Engineer: The target is nephrin, with this sequence: MALRIPIQAPLLLMGLLTTGLAQLPIAASVSRGFWALPENTTVVEGAAVELQCGVSAPGSTVQWAKDGLLLGPDPRIPSFPRYHLEGDPTRGEFHLHIEACDLSDDAEYECQVGRSETGPELVSPRVLLSVLGMSERPP

The starting minibinder is: MTLAERHAQRKRILALIKKLKEALAEFHEKRFGENPDPLSESDYEEIREFAKRKFEELLDENPEFKDSEQARAFYELALQNFIQAVKESQ

Structure prediction before any mutation:
């Protein structure tokens, strides 16, 4: 019945550390399973961008999703020639690099870690990449 | 197009793709739900043909997207994701 798109992935990674706490070092507040997370980003059309995904304990496949659609595990992302994964996967680096951003790259993105014998599925927060065209640039 | 208009257009395309994904799930369950065996290549071709027909139907109902490269890219990715999910469920 259900599609294999990870709809119910728990978003418990950051929430447990923010309730009732005064202030923690950024390293101590990083979600278990991720040492780097993507953030909302705005770029001007034509610029390159890199969305961070650092995985602490590599297990199974790491993939990015664009608007809830998986881009696939291949670091070259053949369906999207301007996209590729950047970094050393043995160090847990699966950053999404987008060359020459255009308006079609304006979307929500998240990094997903597939289930493995050592751990459950992990999903980063969804973040927005905003791409500004010529008429939308600050002066 | 303004940023707000582009976001609204993207939202409409995603709604169309959601209908496609729901139709694919319904088709798969109806056609193959009682089948204990892994699907054959011709079965996957049936899925692809259904998805193509359904997507064309959705485009006819939403003609502003008939020439949308974005809508087609989302369709192709959604179909790829669906087929991979079916293979992994085998």
């Amino acid at each position: 019945m259900a599609l294999r798109i990870p709809i119910q992935a728990p978003l418990l990674l950051m929430g447990l550390l923010t309730t009732g706490l005064a202030q923690l070092p950024i390293a101590a507040s990083v979600s278990r399973g991720f040492w780097a997370l993507p953030e909302n980003t705005t770029v001007v059309e034509g610029a390159a961008v890199e969305l961070q995904c650092g995985v602490s304990a590599p297990g199974s496949t790491v993939q990015w999703a664009k608007d809830g659609l998986l881009l696939g595990p291949d670091p070259r992302i053949p369906s999207f020639p301007r996209y590729h994964l950047e970094g050393d996967p043995t160090r847990g680096e699966f950053h999404l690099h987008i060359e020459a951003c255009d308006l079609s790259d304006d979307a929500e993105y998240e990094c997903q870690v597939g289930r493995s014998e050592t751990g459950p599925e992990l999903v980063s927060p969804r973040v927005l990449l905003s791409v500004l065209g010529m008429s939308e640039r600050p002066p | 197009m303004t940023l707000a208009e582009r976001h609204a257009q993207r939202k409409r395309i995603l709604a169309l793709i959601k209908k496609l994904k729901e139709a694919l799930a319904e088709f798969h369950e109806k056609r193959f739900g009682e089948n204990p065996d892994p699907l054959s290549e011709s079965d996957y071709e049936e899925i692809r043909e259904f998805a193509k027909r359904k997507f064309e139907e959705l485009l006819d109902e939403n003609p502003e997207f008939k020439d949308s490269e974005q809508a087609r890219a989302f369709y192709e990715l959604a179909l790829q994701n669906f087929i991979q999910a079916v293979k992994e469920s085998q």

Analyst: Every structure and outcome here is a computed prediction, with no lab measurement behind it.

Engineer: Is binding up, down or flat after A to L at binder position 78?

Analyst: Down, in the prediction. A78, in helix 3, only grazes the target's L69. Leucine rests against it more fully, but the binder's L3 loses its backbone hydrogen bond to target E136. The extra bulk may disturb the fit elsewhere. The starting sequence remains the working design.

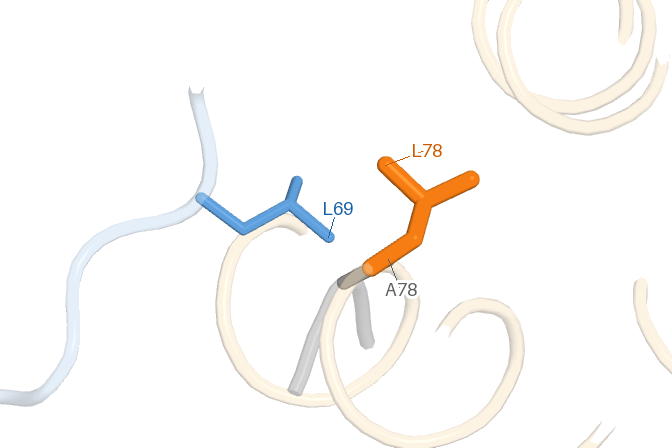
A to L at position 78 near target L69, with the old side chain gray, the new one orange and target residues blue. Here and below, any dashes link polar atoms that lie close in one sampled model; the text goes by what most predictions agree on, which may be fewer bonds.

Engineer: Would a variant with L to Q at position 3 outcompete the working design?

Analyst: Yes, it is predicted to. This helix 1 residue keeps its backbone hydrogen bond to target E136 and gains a hydrogen bond to target D106. Glutamine's amide can donate to a carboxylate, which probably explains the gain. Q3 is carried forward.

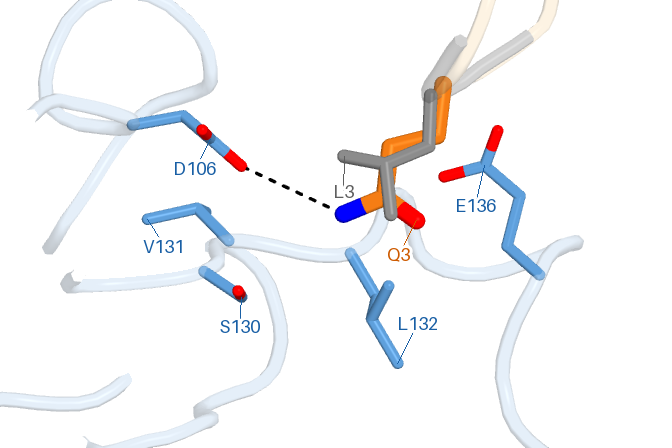
L to Q at position 3, with target D106, S130, V131, L132 and E136.

Engineer: Is N to Q at position 81 a mutation to adopt or avoid?

Analyst: Avoid, since predicted binding drops sharply. N81, in helix 3, lies against target L70 and hydrogen bonds to its backbone. With glutamine, the binder cannot be placed reliably. The amide is the same, so the extra carbon may carry it out of position. N81 stays.

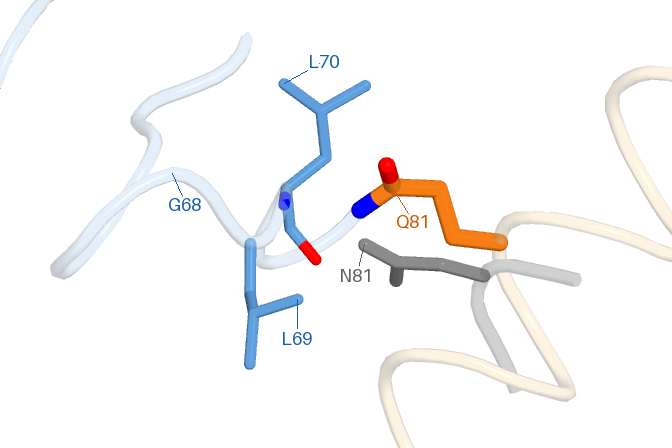
N to Q at position 81, with target G68, L69 and L70.

Engineer: What does K to R at position 21 do to the interaction?

Analyst: Nothing notable; the modelled interaction holds. Arginine settles against target L69, which the helix 1 lysine only brushes. The binder shifts, bringing its F74 against target K66 and its L77 against target L70. These added contacts bring no clear benefit, so K21 stays.

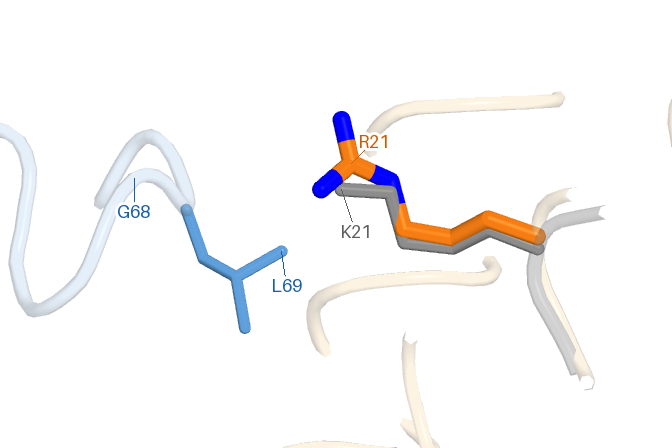
K to R at position 21, with target G68 and L69.

Engineer: Is Q to K at position 9 enhancing, neutral or detrimental?

Analyst: Neutral for predicted affinity. Neither residue makes a lasting target contact from this spot on helix 1, so the new charge apparently has no partner. Q9 is retained.

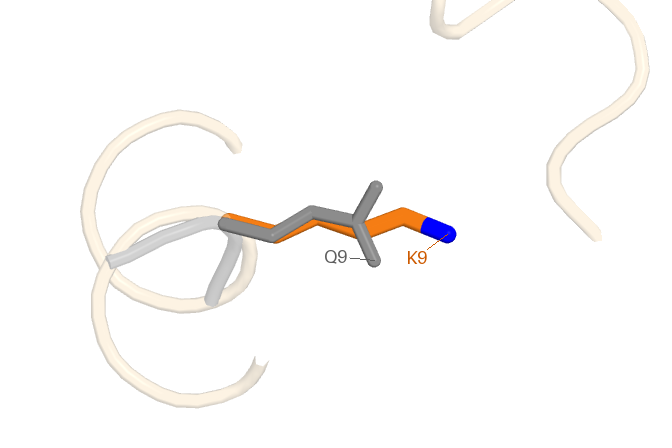
Q to K at position 9, with no target residue near enough to draw.

Engineer: Up, down or flat after L to V at position 14?

Analyst: Predicted binding is far down. Both side chains lean on target D67 from helix 1. The variant even adds contacts: binder R10 against target D106, binder F74 against target D67, and a salt bridge from binder K11 to target E108. The contacts don't explain the loss, though valine is shorter and less suited to a helix. L14 stays.

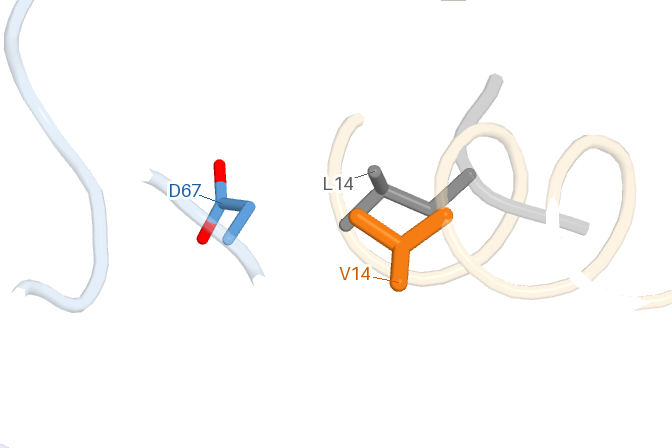
L to V at position 14, with target D67.

Engineer: Would R to Y at position 10 outcompete the working design?

Analyst: No, it is expected to lose by a wide margin. R10, in helix 1, sits against target D67 and A107, forms a salt bridge with D67 and hydrogen bonds to the backbone of target D106. Tyrosine gives no dependable binding arrangement, plausibly because a neutral ring cannot replace that charged network. R10 stays.

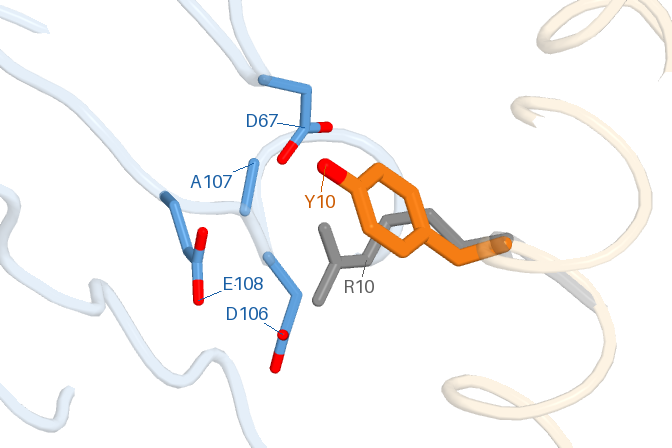
R to Y at position 10, overlaid on the earlier design's pose, with target D67, D106, A107 and E108.

Engineer: Adopt or avoid V to L at position 86?

Analyst: Either would do, as it is predicted to be neutral. Neither side chain steadily engages the target from this part of helix 3. The working design keeps V86.

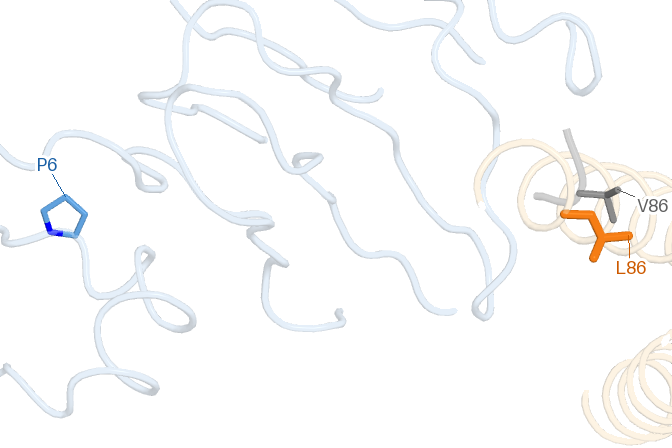
V to L at position 86, with target P6.

Engineer: What does L to V at position 77 do to the interaction?

Analyst: It greatly loosens the predicted interaction. L77, in helix 3, nestles against the target's hydrophobic L69 and F80. With valine, the binder's placement becomes uncertain, suggesting that this patch needs leucine's reach. L77 stays.

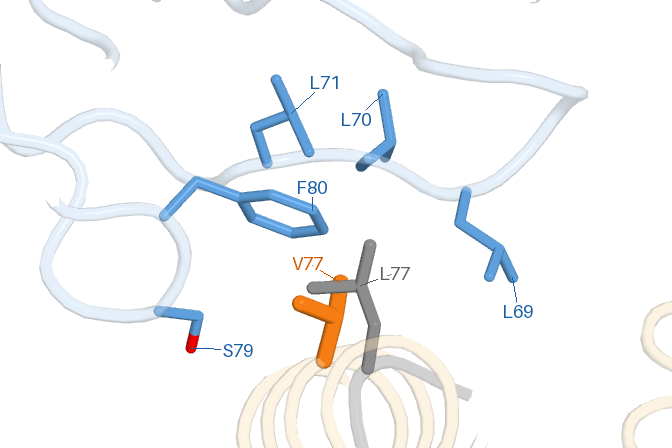
L to V at position 77, with target L69, L70, L71, S79 and F80.

Engineer: How would you classify R to M at position 6?

Analyst: Strongly detrimental to computed affinity. Methionine preserves this helix 1 position's contact with target L103, but the salt bridge to target E136 disappears and the binder shifts. Arginine seems to contribute its charge as well as its long carbon chain, and it stays.

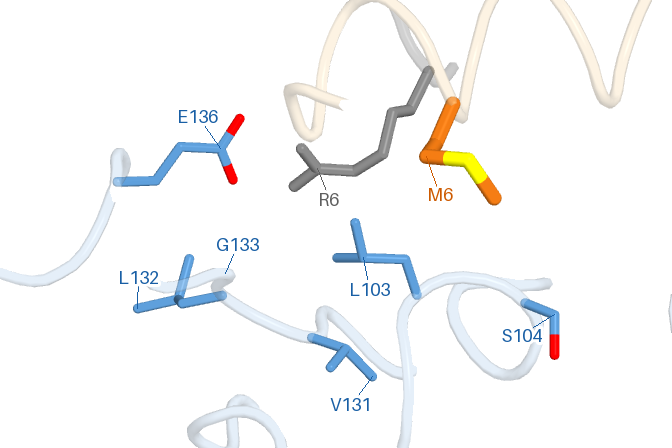
R to M at position 6, with target residues including L103, V131 and E136.

Engineer: Up, down or flat after R to E at position 10?

Analyst: Far down, by prediction. No trustworthy pose emerges. Glutamate would put a negative charge beside target D67, and it cannot donate arginine's hydrogen bond to the target D106 backbone. Since neutral tyrosine also fares badly, losing arginine's interactions is a likelier common cause than repulsion alone. R10 remains.

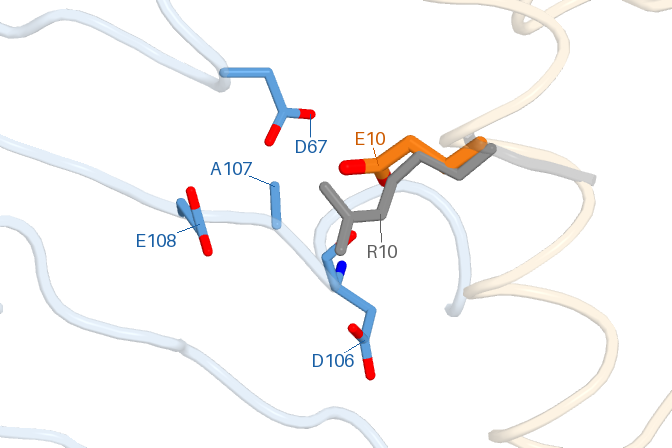
R to E at position 10, overlaid on the earlier design's pose, with target D67, D106, A107 and E108.

Engineer: Would Q to N at position 80 outcompete the working design?

Analyst: Plausibly not; they look evenly matched in the prediction. Q80, in helix 3, hydrogen bonds to target S79, while the shorter asparagine has no stable contact. That bond appears dispensable, but with nothing gained, Q80 stays.

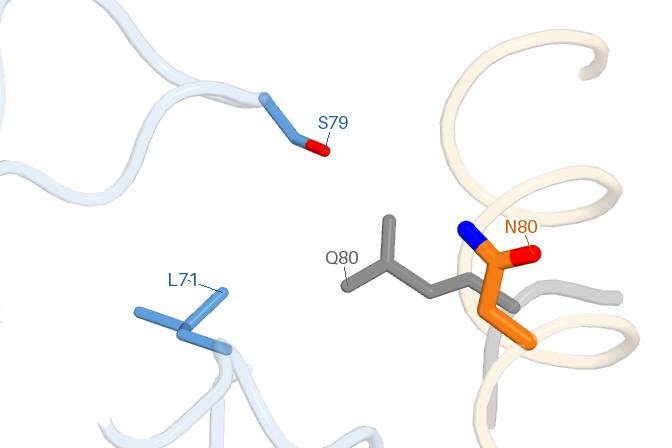
Q to N at position 80, with target L71 and S79.

Engineer: Adopt or avoid A to S at position 85?

Analyst: There is no strong case either way, as expected binding is about the same. Neither residue holds a target contact from this helix 3 site. Binder L77 picks up contact with target L70, without evident benefit. A85 stays.

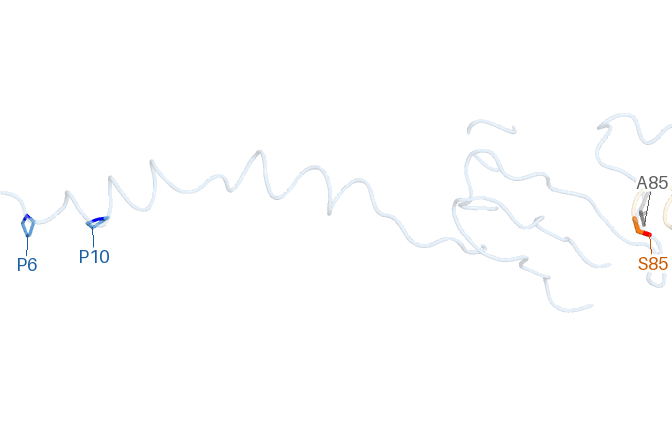
A to S at position 85, with target P6 and P10.

Engineer: What does F to Y at position 32 do to the interaction?

Analyst: The predicted interaction holds. Neither ring, in helix 1, consistently touches the target, so the added hydroxyl presumably has nothing there to bond with. The working design is unchanged.

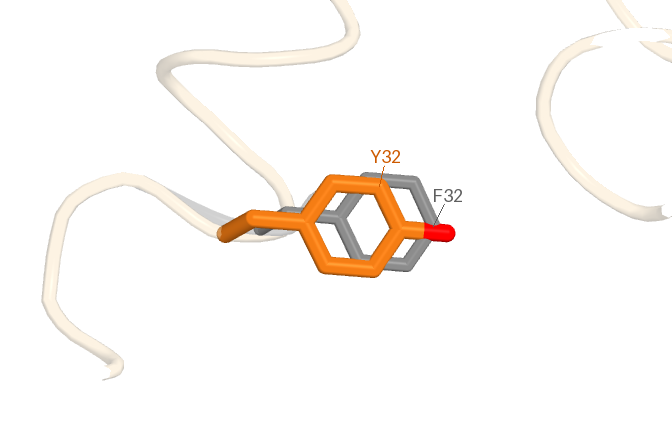
F to Y at position 32, with no target residue near enough to draw.

Engineer: Is H to R at position 7 enhancing, neutral or detrimental?

Analyst: Enhancing, as modelled. H7, in helix 1, touches target D106 and hydrogen bonds to it. Arginine makes a salt bridge there instead, lies against target L128 and hydrogen bonds to target S130. Its dependable positive charge and longer reach probably suit this acidic site and its neighbours. R7 joins Q3 in the working design.

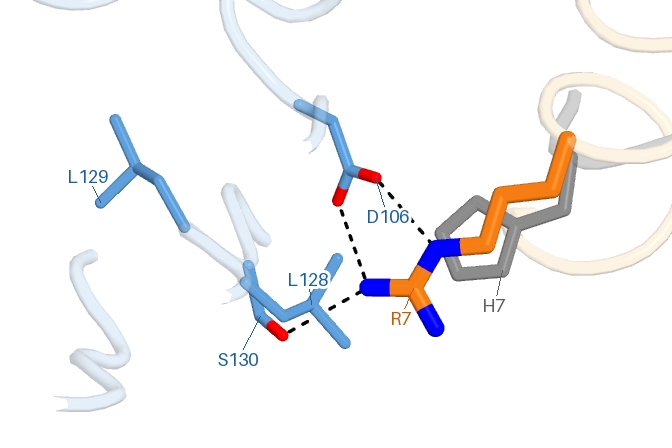
H to R at position 7, with target D106, L128, L129 and S130.

Engineer: With R7 in place, is binding up, down or flat after K to R at position 21?

Analyst: Flat in the prediction, as in the earlier step. Arginine again turns a glancing touch on target L69 into fuller contact, which seems to count for little in either background. K21 stays.

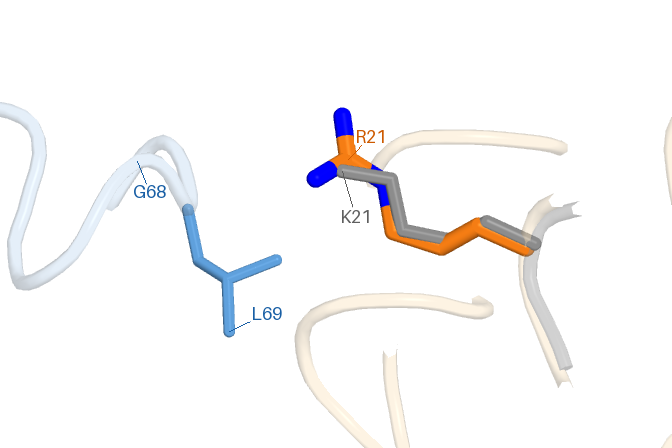
K to R at position 21, with target G68 and L69.

Engineer: Would R to V at position 7 outcompete the working design?

Analyst: No, it is predicted to lose. Valine hardly reaches target D106, giving up that salt bridge and the contacts with target L128 and S130. Nearby, binder Q3 gains contact with target L132, and binder R6 hydrogen bonds to the target V131 backbone. Binder R10 gains a salt bridge to target D106 but no longer rests against target D67. These adjustments apparently fail to compensate, so R7 stays.

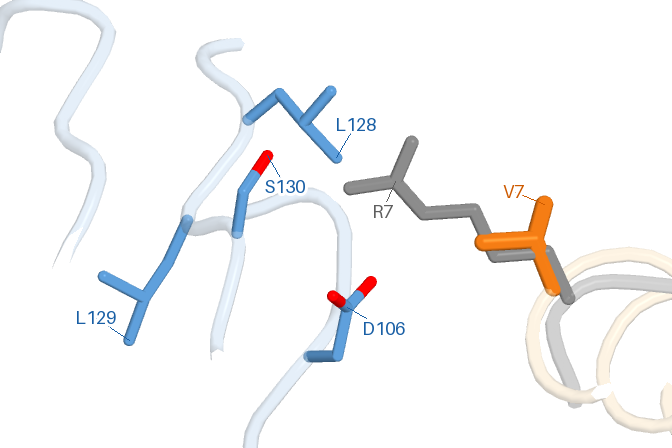
R to V at position 7, with target D106, L128, L129 and S130.

Engineer: Adopt or avoid A to D at position 73?

Analyst: Adopt, since it boosts predicted binding. A73, in helix 3, has no persistent target contact, whereas aspartate sits against target F80. Binder F74 also gains contact with target K66. No salt bridge appears for D73, so the benefit may come from better seating of the helix. D73 is carried forward.

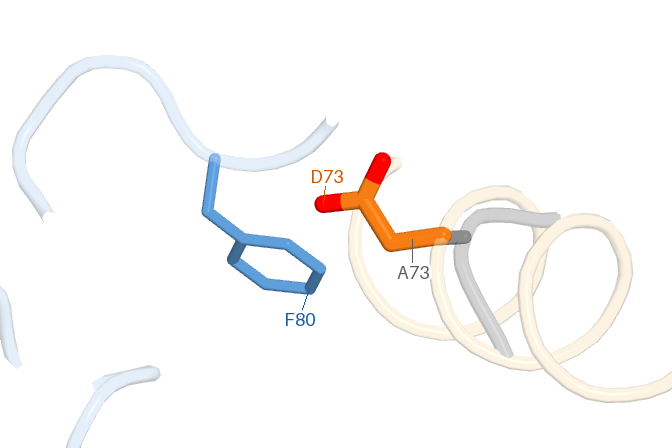
A to D at position 73, with target F80.

Engineer: Which design is best overall?

Analyst: The one combining L to Q at position 3, H to R at position 7 and A to D at position 73. It is predicted to bind far better than the start, with a confidently modelled interface. Its sequence is: MTQAERRAQRKRILALIKKLKEALAEFHEKRFGENPDPLSESDYEEIREFAKRKFEELLDENPEFKDSEQARDFYELALQNFIQAVKESQ

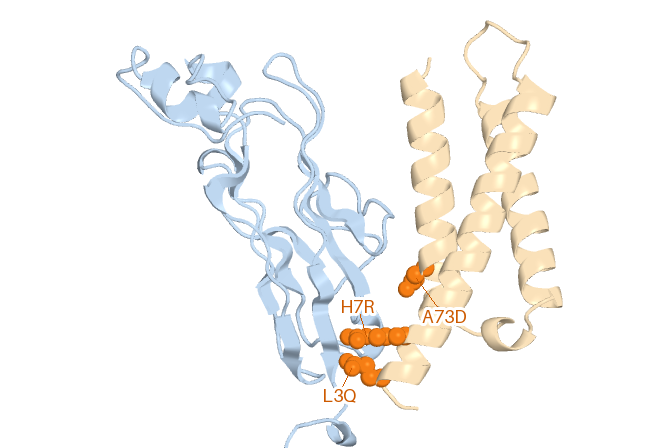
The whole final complex, with the target pale blue, the binder pale orange and side chains that differ from the start as orange spheres.

Engineer: What does this target want from a binder?

Analyst: The predictions favor a positively charged, hydrogen-bonding face on helix 1. Binder R6, R7 and R10 pair with target E136, D106 and D67, respectively, while also lying along the surface. Glutamine at position 3 adds a hydrogen bond to target D106, and leucine is preferred to valine at position 14.

On helix 3, they favor large hydrophobic side chains, with binder F74 against target K66 and L69, and binder L77 against target L69, L71 and F80. On either side, binder D73 meets target F80, and the short amide of binder N81 reaches the target L70 backbone.

The mutations tried at binder positions 9, 21, 32, 80, 85 and 86 make little predicted difference. The predictions argue against giving up the arginines at 6, 7 and 10, shortening L14 or L77 to valine, and lengthening N81 to glutamine.